The target was a DUF4262 domain-containing protein from Actinomycetes.

Target sequence: MTTDPQTLAWLDQEDSRLAQTIRAYRVAVQYVMRGEESDEPPFGYTVGLFGVGHPELVVVGVGHETACRMLNTVADLVLDGRDLLPGEVIGQEDGERMLTVEVLPNPAEVLFSANRFYQRPDEFSVPAYQLTWAHAGGVFPWDRGYPCPPECQPRPGTWRA

Starting minibinder sequence: GFEKIEKFFEKVKEEFKDDKEVLKALDKVEKKMKEKVKEKGLDDSKLDLRRVTDLNPPDKPLHFQVFVEEDGKLKLILEFGDGPEVIN

Structure prediction before any mutation:
């Protein structure tokens, strides 16, 4: 890897800032927006759950405010002792979308800041779950009548950062 | 040229069009990114540009990542913040 020396110095500062955020909020949350020419949706993910022995969490295809709510709500459940299981459905309160926990099979291609923070090489990436959101009425991407094209929320393993 | 970098920052600047301090910082980051891309001999058209922000709390400093694809894998080549001078 031919990373620029100034970039390496900045990454060290970034990791220190992430550590401070994790101390203050128990988990950091990063949100990634792509370039104008990309049709791939933005995504968010946690940094900090690996440190307590749990996969990190990822959402894709939602705006930053929704990503913030989804990720922090579910991360709080984990940090309060809940161990999520693949296939589990999380019913959110009061107008929030239902979420299904799915294994993200390619976390090394998605969670760059988490893997840098925990010093994980690609072959030993932090594990991650994608929180797959449903539309109104609990309609998930695999249900008949899902109202969005596939680009709304790409399936685990079909997308990367 | 730097068409991909320029289009990327044009979109980001539109989001902050009413904030002169942020616009000034974005101009500096864009200039720095162009200089580093030129120094490394990178092809602008092959760059994968990302904007990253923190959500705990929101309103974090501007953060940009530059990737290049090598053998089907993304490689982080450059990363920029709005305060790299504080580090050095």
């Amino acid at each position: 890897m031919t990373t620029d020396p100034q970039t390496l110095a900045w990454l060290d500062q970034e990791d220190s800032r992430l550590a401070q955020t994790i101390r203050a909020y128990r988990v950091a949350v990063q949100y990634v927006m792509r370039g104008e020419e990309s049709d791939e949706p933005p995504f968010g993910y946690t940094v900090g759950l690996f440190g307590v022995g749990h996969p990190e969490l990822v959402v894709v295809g939602v705006g930053h405010e929704t990503a913030c709510r989804m990720l922090n709500t579910v991360a709080d459940l984990v940090l309060d002792g809940r161990d999520l299981l693949p296939g589990e459905v999380i019913g959110q309160e009061d107008g929030e979308r239902m979420l299904t926990v799915e294994v993200l099979p390619n976390p090394a291609e998605v969670l760059f800041s988490a893997n840098r923070f925990y010093q994980r090489p690609d072959e030993f990436s932090v594990p991650a779950y994608q929180l797959t959101w449903a539309h109104a009425g609990g309609v998930f991407p695999w249900d008949r009548g899902y109202p969005c094209p596939p680009e709304c929320q790409p399936r685990p393993g079909t997308w990367r950062a | 040229g730097f068409e991909k970098i320029e289009k990327f920052f044009e979109k980001v600047k539109e989001e902050f069009k009413d904030d002169k301090e942020v616009l000034k910082a974005l101009d500096k980051v864009e200039k720095k990114m162009k200089e580093k891309v030129k120094e490394k001999g990178l092809d602008d058209s092959k760059l994968d540009l990302r904007r990253v922000t923190d959500l705990n709390p929101p309103d974090k400093p501007l953060h940009f990542q530059v990737f290049v694809e090598e053998d089907g894998k993304l490689k982080l080549i450059l990363e920029f913040g709005d305060g790299p001078e504080v580090i050095n």

All structures and binding outcomes here were predicted from modeled complexes of target and binder, not measured.

## Candidate 1

Modeling suggested that, with p.Arg50Asp, p.Asp54Ile and p.Phe80Met, the binder lost much of its affinity. Originally, binder Arg50 lay against target Val32, Arg34 and Ala161, while binder Asp54 formed a salt bridge with target Arg17 and a hydrogen bond with Gln30. Binder Phe80 only grazed target Trp10. The mutant could not be placed reliably, leaving the cause unclear. The starting design remained the template, the best design so far and the basis for the next candidate.

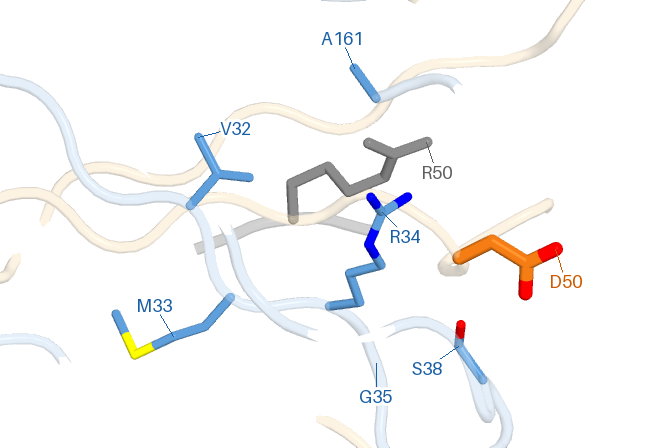
Binder p.Arg50Asp is overlaid on the earlier pose near target Val32, Arg34 and Ala161, with the old side chain gray, the new one orange and target residues blue. Dashes in these pictures mark polar contacts in a single prediction; the text goes by what most predictions agree on, which may be fewer bonds.

## Candidate 2

Per the model, binding after p.Val52Asn moved downward. Binder Val52, in the first strand, had rested against target Gln30 and Val32. Asparagine hydrogen-bonded to Gln30 but gave up that packing, suggesting that a polar bond was poor compensation for nonpolar contact here. The template stood.

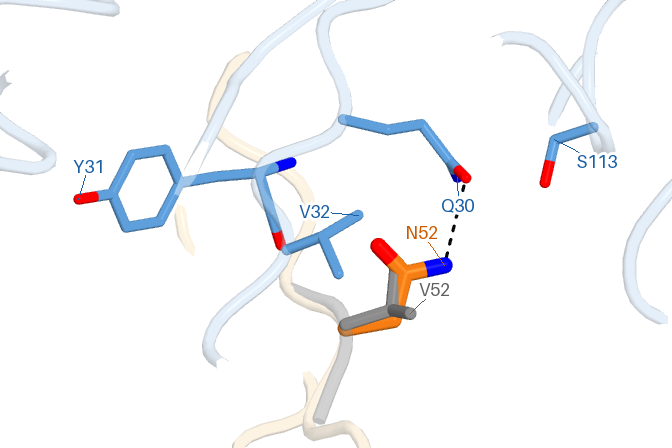
Binder p.Val52Asn is shown with target Gln30, Tyr31 and Val32.

## Candidate 3

Adding p.Asp54Tyr and p.Ile87Val was expected to weaken binding, and neither was kept. Binder Tyr54 replaced a like-charge approach to target Glu14 with a hydrogen bond, but lost the salt bridge to target Arg17 and the hydrogen bond to Gln30. That trade may have been unfavorable, although binder position 87, without steady contact in either form, changed too.

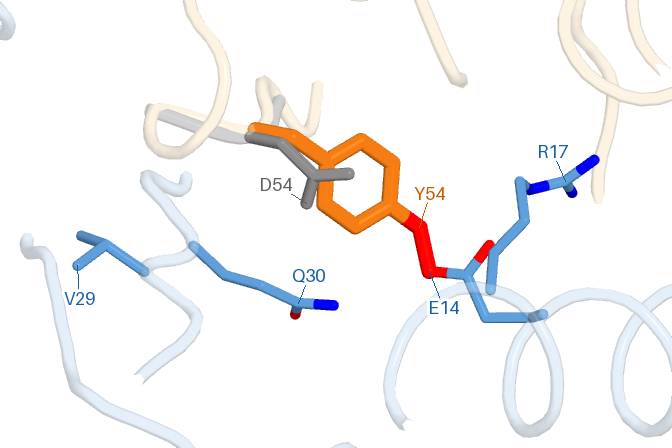
Binder p.Asp54Tyr is shown with target Glu14, Arg17 and Gln30.

## Candidate 4

With p.Arg51Gln and p.Pro57Asn, predicted binding was essentially unaffected. Binder Gln51 stopped packing against target Met33 but kept their backbone hydrogen bond, and binder Asn57 lost proline's contact with target Tyr25. Strands pair through main-chain atoms, which may explain the tolerance at position 51. The template was unchanged.

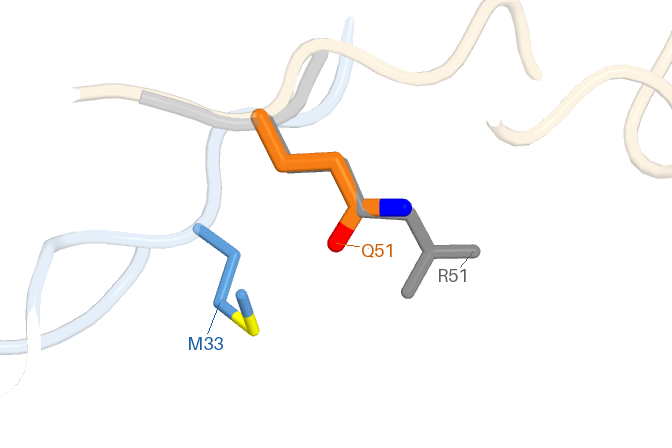
Binder p.Arg51Gln is shown beside target Met33.

## Candidate 5

Modeling suggested that p.Phe8Ser, p.Asn56Val and p.Glu69Gln cost the binder a great deal of affinity. Binder Phe8 had touched target Gly35, and binder Glu69 had paired with target Arg160. In a binder loop, Asn56 had hydrogen-bonded to target Asn72 and the Val27 backbone, which valine's side chain cannot do. No dependable complex emerged to show what was lost, and the candidate was dropped.

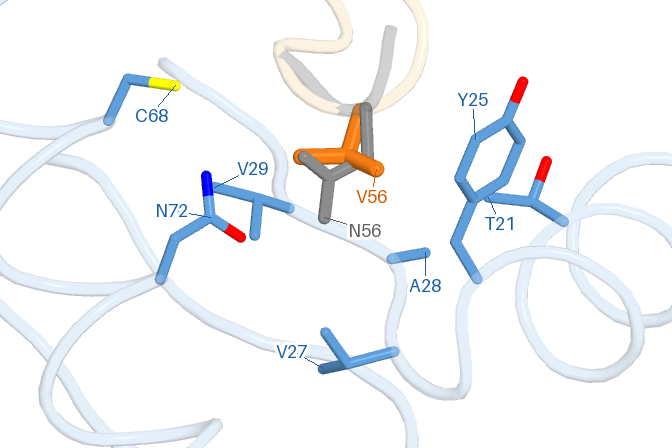
Binder p.Asn56Val is shown with target Tyr25, Val27, Val29 and Asn72.

## Candidate 6

Per the model, binding after p.Leu49Phe moved upward. Both residues made the same backbone hydrogen bond from the binder's first strand to target Gly35. Farther along, binder Leu55 gained contact with target His64, but the new ring had no target partner, so the contacts did not readily explain the gain. This candidate became the template.

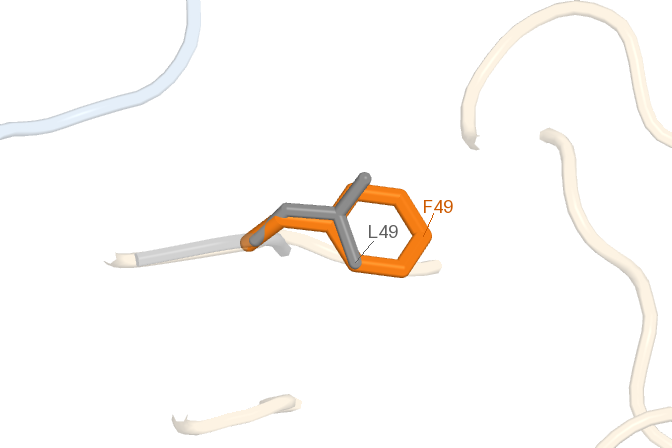
Binder p.Leu49Phe is shown with no target residue close enough to draw.

## Candidate 7

Adding p.Glu15Asp, p.Asn56Glu and p.Leu78Arg was expected to make binding far weaker. Binder positions 15 and 78 made glancing contact at most. Binder Glu56 still lay against target Tyr25 and Val29 but lost the hydrogen bonds to Val27 and Asn72. Unlike an amide, a carboxylate cannot donate hydrogen bonds, a plausible cause that was not tested alone. The template stayed.

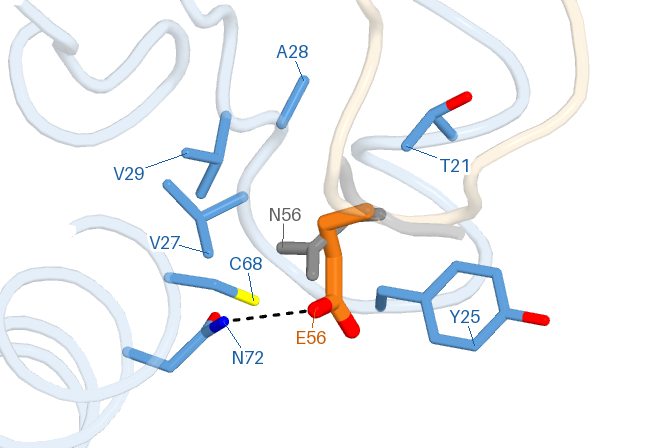
Binder p.Asn56Glu is shown with target Tyr25, Val27, Val29 and Asn72.

## Candidate 8

With p.Asp48Glu, p.Arg51Phe and p.Pro84Leu, predicted binding improved. The longer binder Glu48 reached target Glu37 despite their like charges, while binder Leu84 had no steady contact. Binder Phe51 kept the backbone bond and packing with target Met33, whose sulfur-containing side chain suits an aromatic neighbor. The binder also shifted, bringing its helical Lys11 against that methionine. No mutation could be credited alone, and all three entered the template.

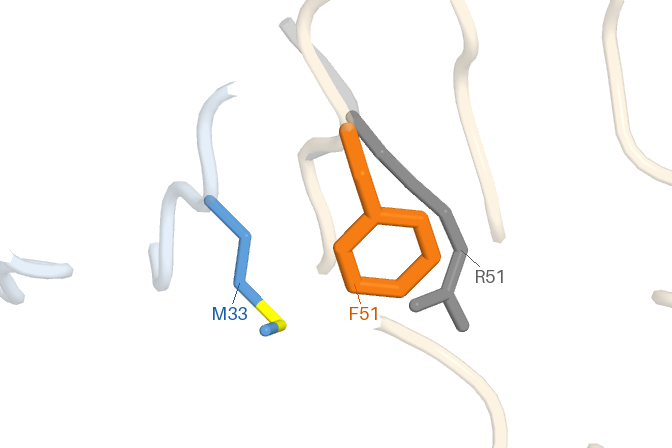
Binder p.Arg51Phe is shown beside target Met33.

## Candidate 9

Modeling suggested that, upon p.Glu79Asn and p.Phe80Asn, the binder gained affinity. Binder Glu79 had only brushed target Thr7, and neither Phe80 nor the new asparagines made steady contact. Elsewhere, binder Pro57 settled against target Tyr25, binder His63 met target Arg17, and the like-charge approach of binder Glu48 to target Glu37 disappeared. The benefit was therefore probably indirect. Both mutations were carried forward.

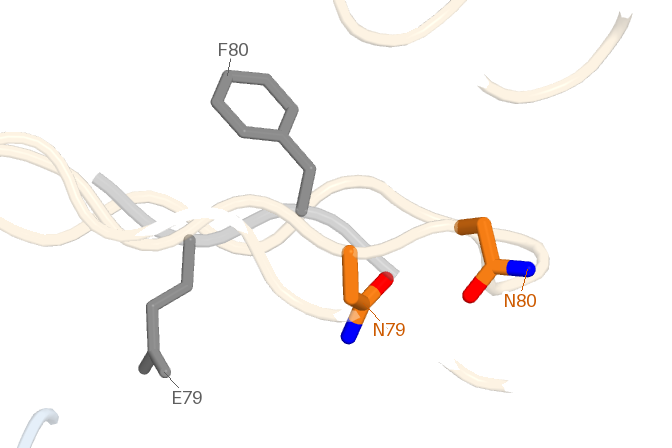
Binder p.Glu79Asn and p.Phe80Asn are shown with the old binder overlaid on the new pose and no target residue near enough to draw.

## Candidate 10

Per the model, binding after p.Leu55Asn, p.His63Tyr and p.Glu85Ile moved sharply downward. Binder Leu55 had nestled among target Val29, Tyr31, His64 and Cys68. Asparagine hydrogen-bonded to His64 but lost the packing with Val29 and Tyr31, probably a poor exchange in this largely nonpolar patch. The pose also changed: binder Tyr63 left target Arg17 for Trp10, Glu14 and Gln30, and binder position 85 lost target Trp10. None was kept.

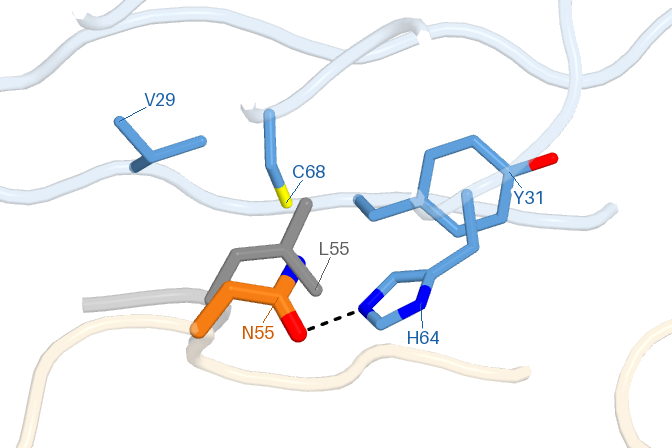
Binder p.Leu55Asn is shown with target Val29, Tyr31, His64 and Cys68.

## Candidate 11

Adding p.Thr53Leu was expected to make little difference to binding. Binder position 53 held target Tyr31 through a backbone hydrogen bond both before and after, which probably explains why a nonpolar side chain could replace a polar one. The template retained threonine.

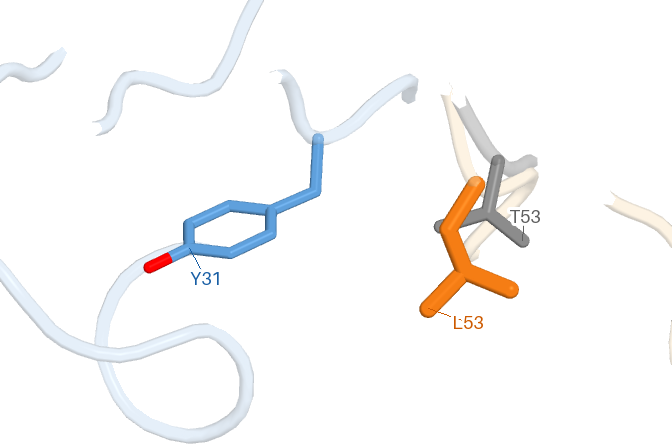
Binder p.Thr53Leu is shown beside target Tyr31.

## Candidate 12

With p.Phe49Val, p.Leu55Pro and p.Pro57Asn, predicted binding suffered greatly. In an altered pose, binder Val49 kept its backbone bond to target Gly35, and binder Asn57 traded target Tyr25 for a hydrogen bond to Thr21. Binder Pro55 lost contact with target His64 and the backbone bond to Val29. Proline lacks a backbone amide hydrogen, making it a likely contributor, though removing binder Phe49 may also have hurt. The template stood.

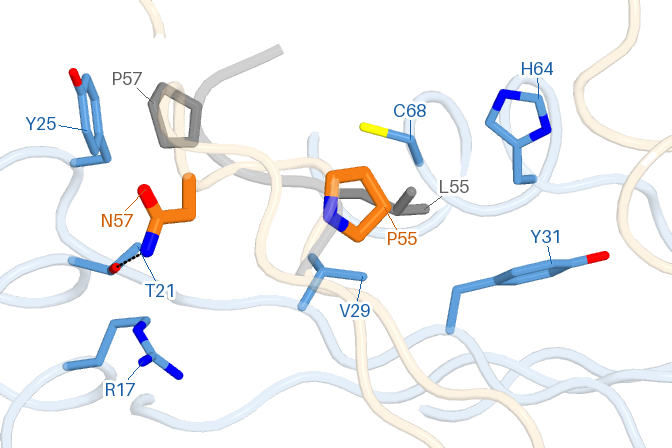
Binder p.Leu55Pro and p.Pro57Asn are shown with target Thr21, Tyr25, Val29 and His64.

## Candidate 13

Modeling suggested that, upon p.Arg50Gln, the binder roughly retained its affinity. Binder Arg50 had leaned on target Val32, whereas glutamine leaned on target Arg34. Positive charge thus seemed dispensable here, but the mutation was not adopted.

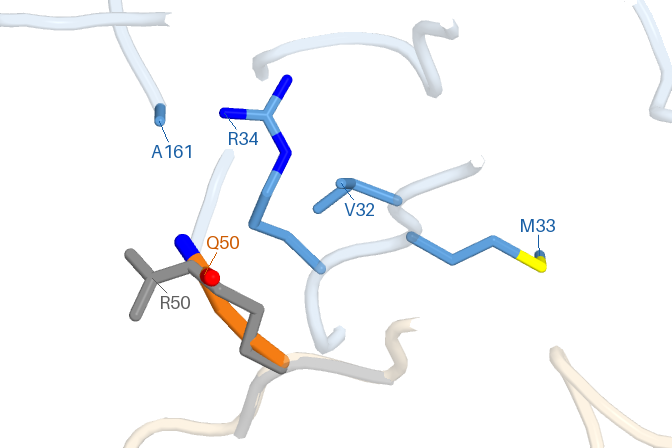
Binder p.Arg50Gln is shown with target Val32 and Arg34.

## Candidate 14

Per the model, binding after p.Arg50Leu and p.Thr53Trp moved downward. Binder Leu50 added target Arg34 and Phe112 to the existing Val32 contact, and binder Trp53 kept the backbone bond to target Tyr31. However, the binder shifted, and its Val12 and Phe51 stopped packing against target Met33. That loss may have outweighed the new contacts. Both mutations were discarded.

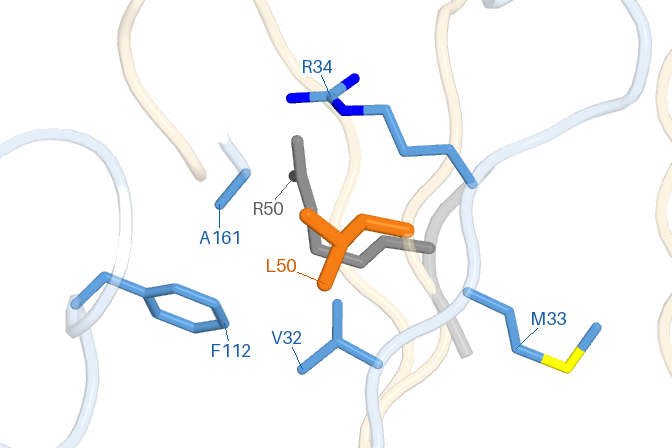
Binder p.Arg50Leu is shown with target Val32, Met33, Arg34 and Phe112.

## Candidate 15

Adding p.Phe16Tyr was expected to make binding weaker. Either ring, projecting from the binder's first helix, touched target His64, but in the mutant binder Phe51 lost its packing with target Met33. The added hydroxyl may have disturbed the neighboring fit. Phenylalanine stayed in the template.

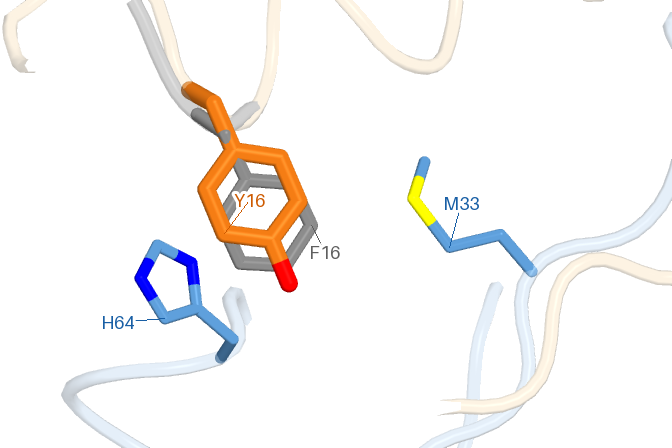
Binder p.Phe16Tyr is shown with target Met33 and His64.

## Candidate 16

With p.Phe49Ile, p.Leu55Ile and p.Asn56Lys, predicted binding suffered. Binder Ile49 preserved the backbone bond to target Gly35, and binder Ile55 kept leucine's partners while adding target Ala67. Binder Lys56 still hydrogen-bonded to target Asn72, but no longer to the Val27 backbone. Losing that bond or the binder's Phe49 ring could account for the decline. The template was unchanged.

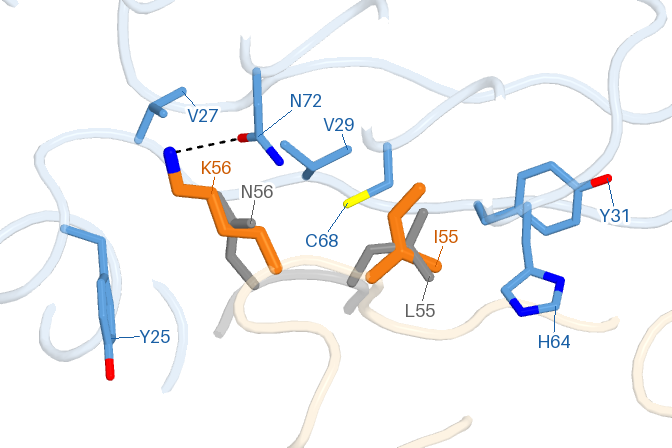
Binder p.Leu55Ile and p.Asn56Lys are shown with target Val27, Val29, His64 and Asn72.

## Candidate 17

Modeling suggested that p.Pro57Gln and p.Ile87Val left affinity about the same. Binder position 57 exchanged target Tyr25 for a faint touch on Thr21, and binder position 87 lost target Thr7. These loop contacts may have been minor, or offset by new salt bridges such as that from binder Asp59 to target Arg17. Neither mutation was retained.

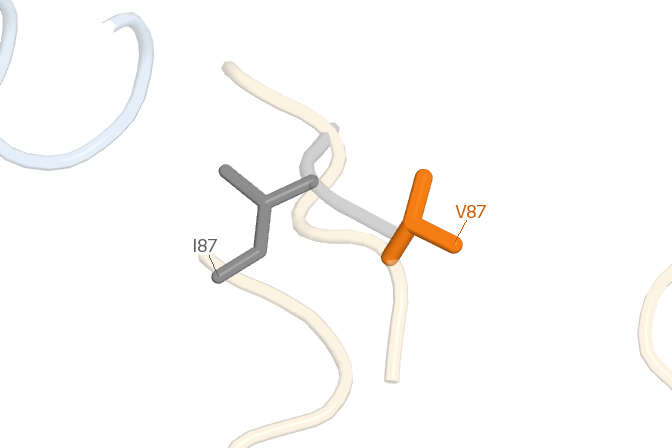
Binder p.Ile87Val is shown with the old binder overlaid on the new pose and no target residue near enough to draw.

## Candidate 18

Per the model, binding after p.Glu48Tyr moved downward. Binder Glu48 had rested against target Glu37, whereas tyrosine found no steady partner. Keeping that contact apparently mattered more than removing a negative charge beside an acidic loop. The template stood.

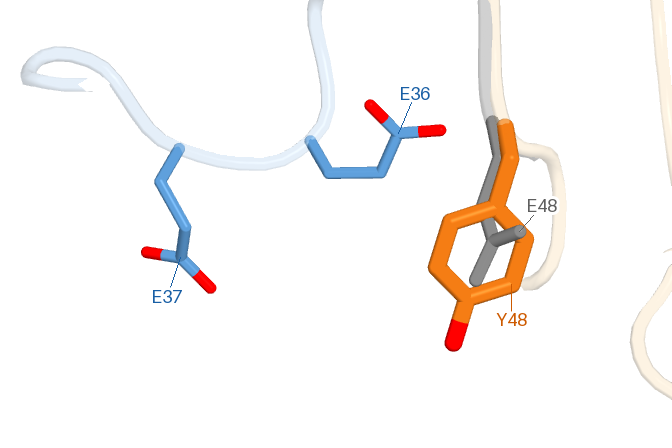
Binder p.Glu48Tyr is shown with target Glu36 and Glu37.

## What the target wanted

Candidate 9 was the best design overall, with far better predicted binding than the start. It carried p.Asp48Glu, p.Leu49Phe, p.Arg51Phe, p.Glu79Asn, p.Phe80Asn and p.Pro84Leu.

Final sequence: GFEKIEKFFEKVKEEFKDDKEVLKALDKVEKKMKEKVKEKGLDDSKLEFRFVTDLNPPDKPLHFQVFVEEDGKLKLILNNGDGLEVIN

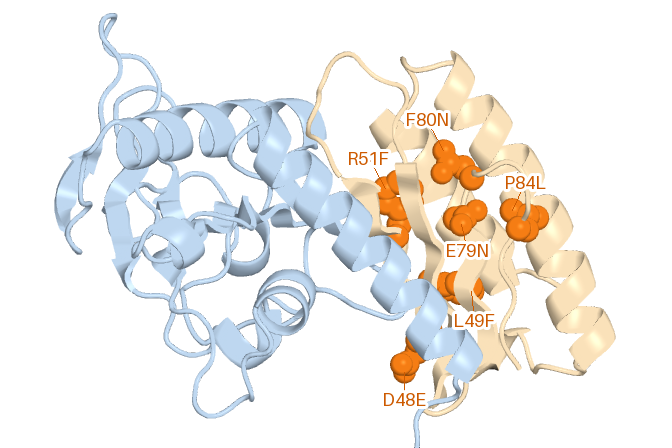
The final complex is shown with the target pale blue, the binder pale orange and side chains that differ from the start as orange spheres.

The predictions favored a binder strand and adjoining loop whose positions 49, 51, 53 and 55 paired, backbone to backbone, with target Gly35, Met33, Tyr31 and Val29. Along this binder segment they favored Glu48, aromatic Phe49, nonpolar Val52 against target Val32, Leu55 in the patch around target Tyr31 and Cys68, and an Asn56 amide bonding to target Val27 and Asn72. Of the adopted mutations, only p.Leu49Phe was tested alone.

They also favored covering target Met33 with binder Phe51 and Val12, and placing binder Phe16 against target His64. Binder positions 50, 53 and 57 tolerated some substitutions, and the asparagines at 79 and 80 appeared to help jointly without steady contact.

The predictions argued against binder Asn52 and against tyrosine at 16 or 48. Less certainly, because the mutations came in groups, they disfavored asparagine or proline at binder position 55 and the replacements tried for Phe49, Asp54 and Asn56.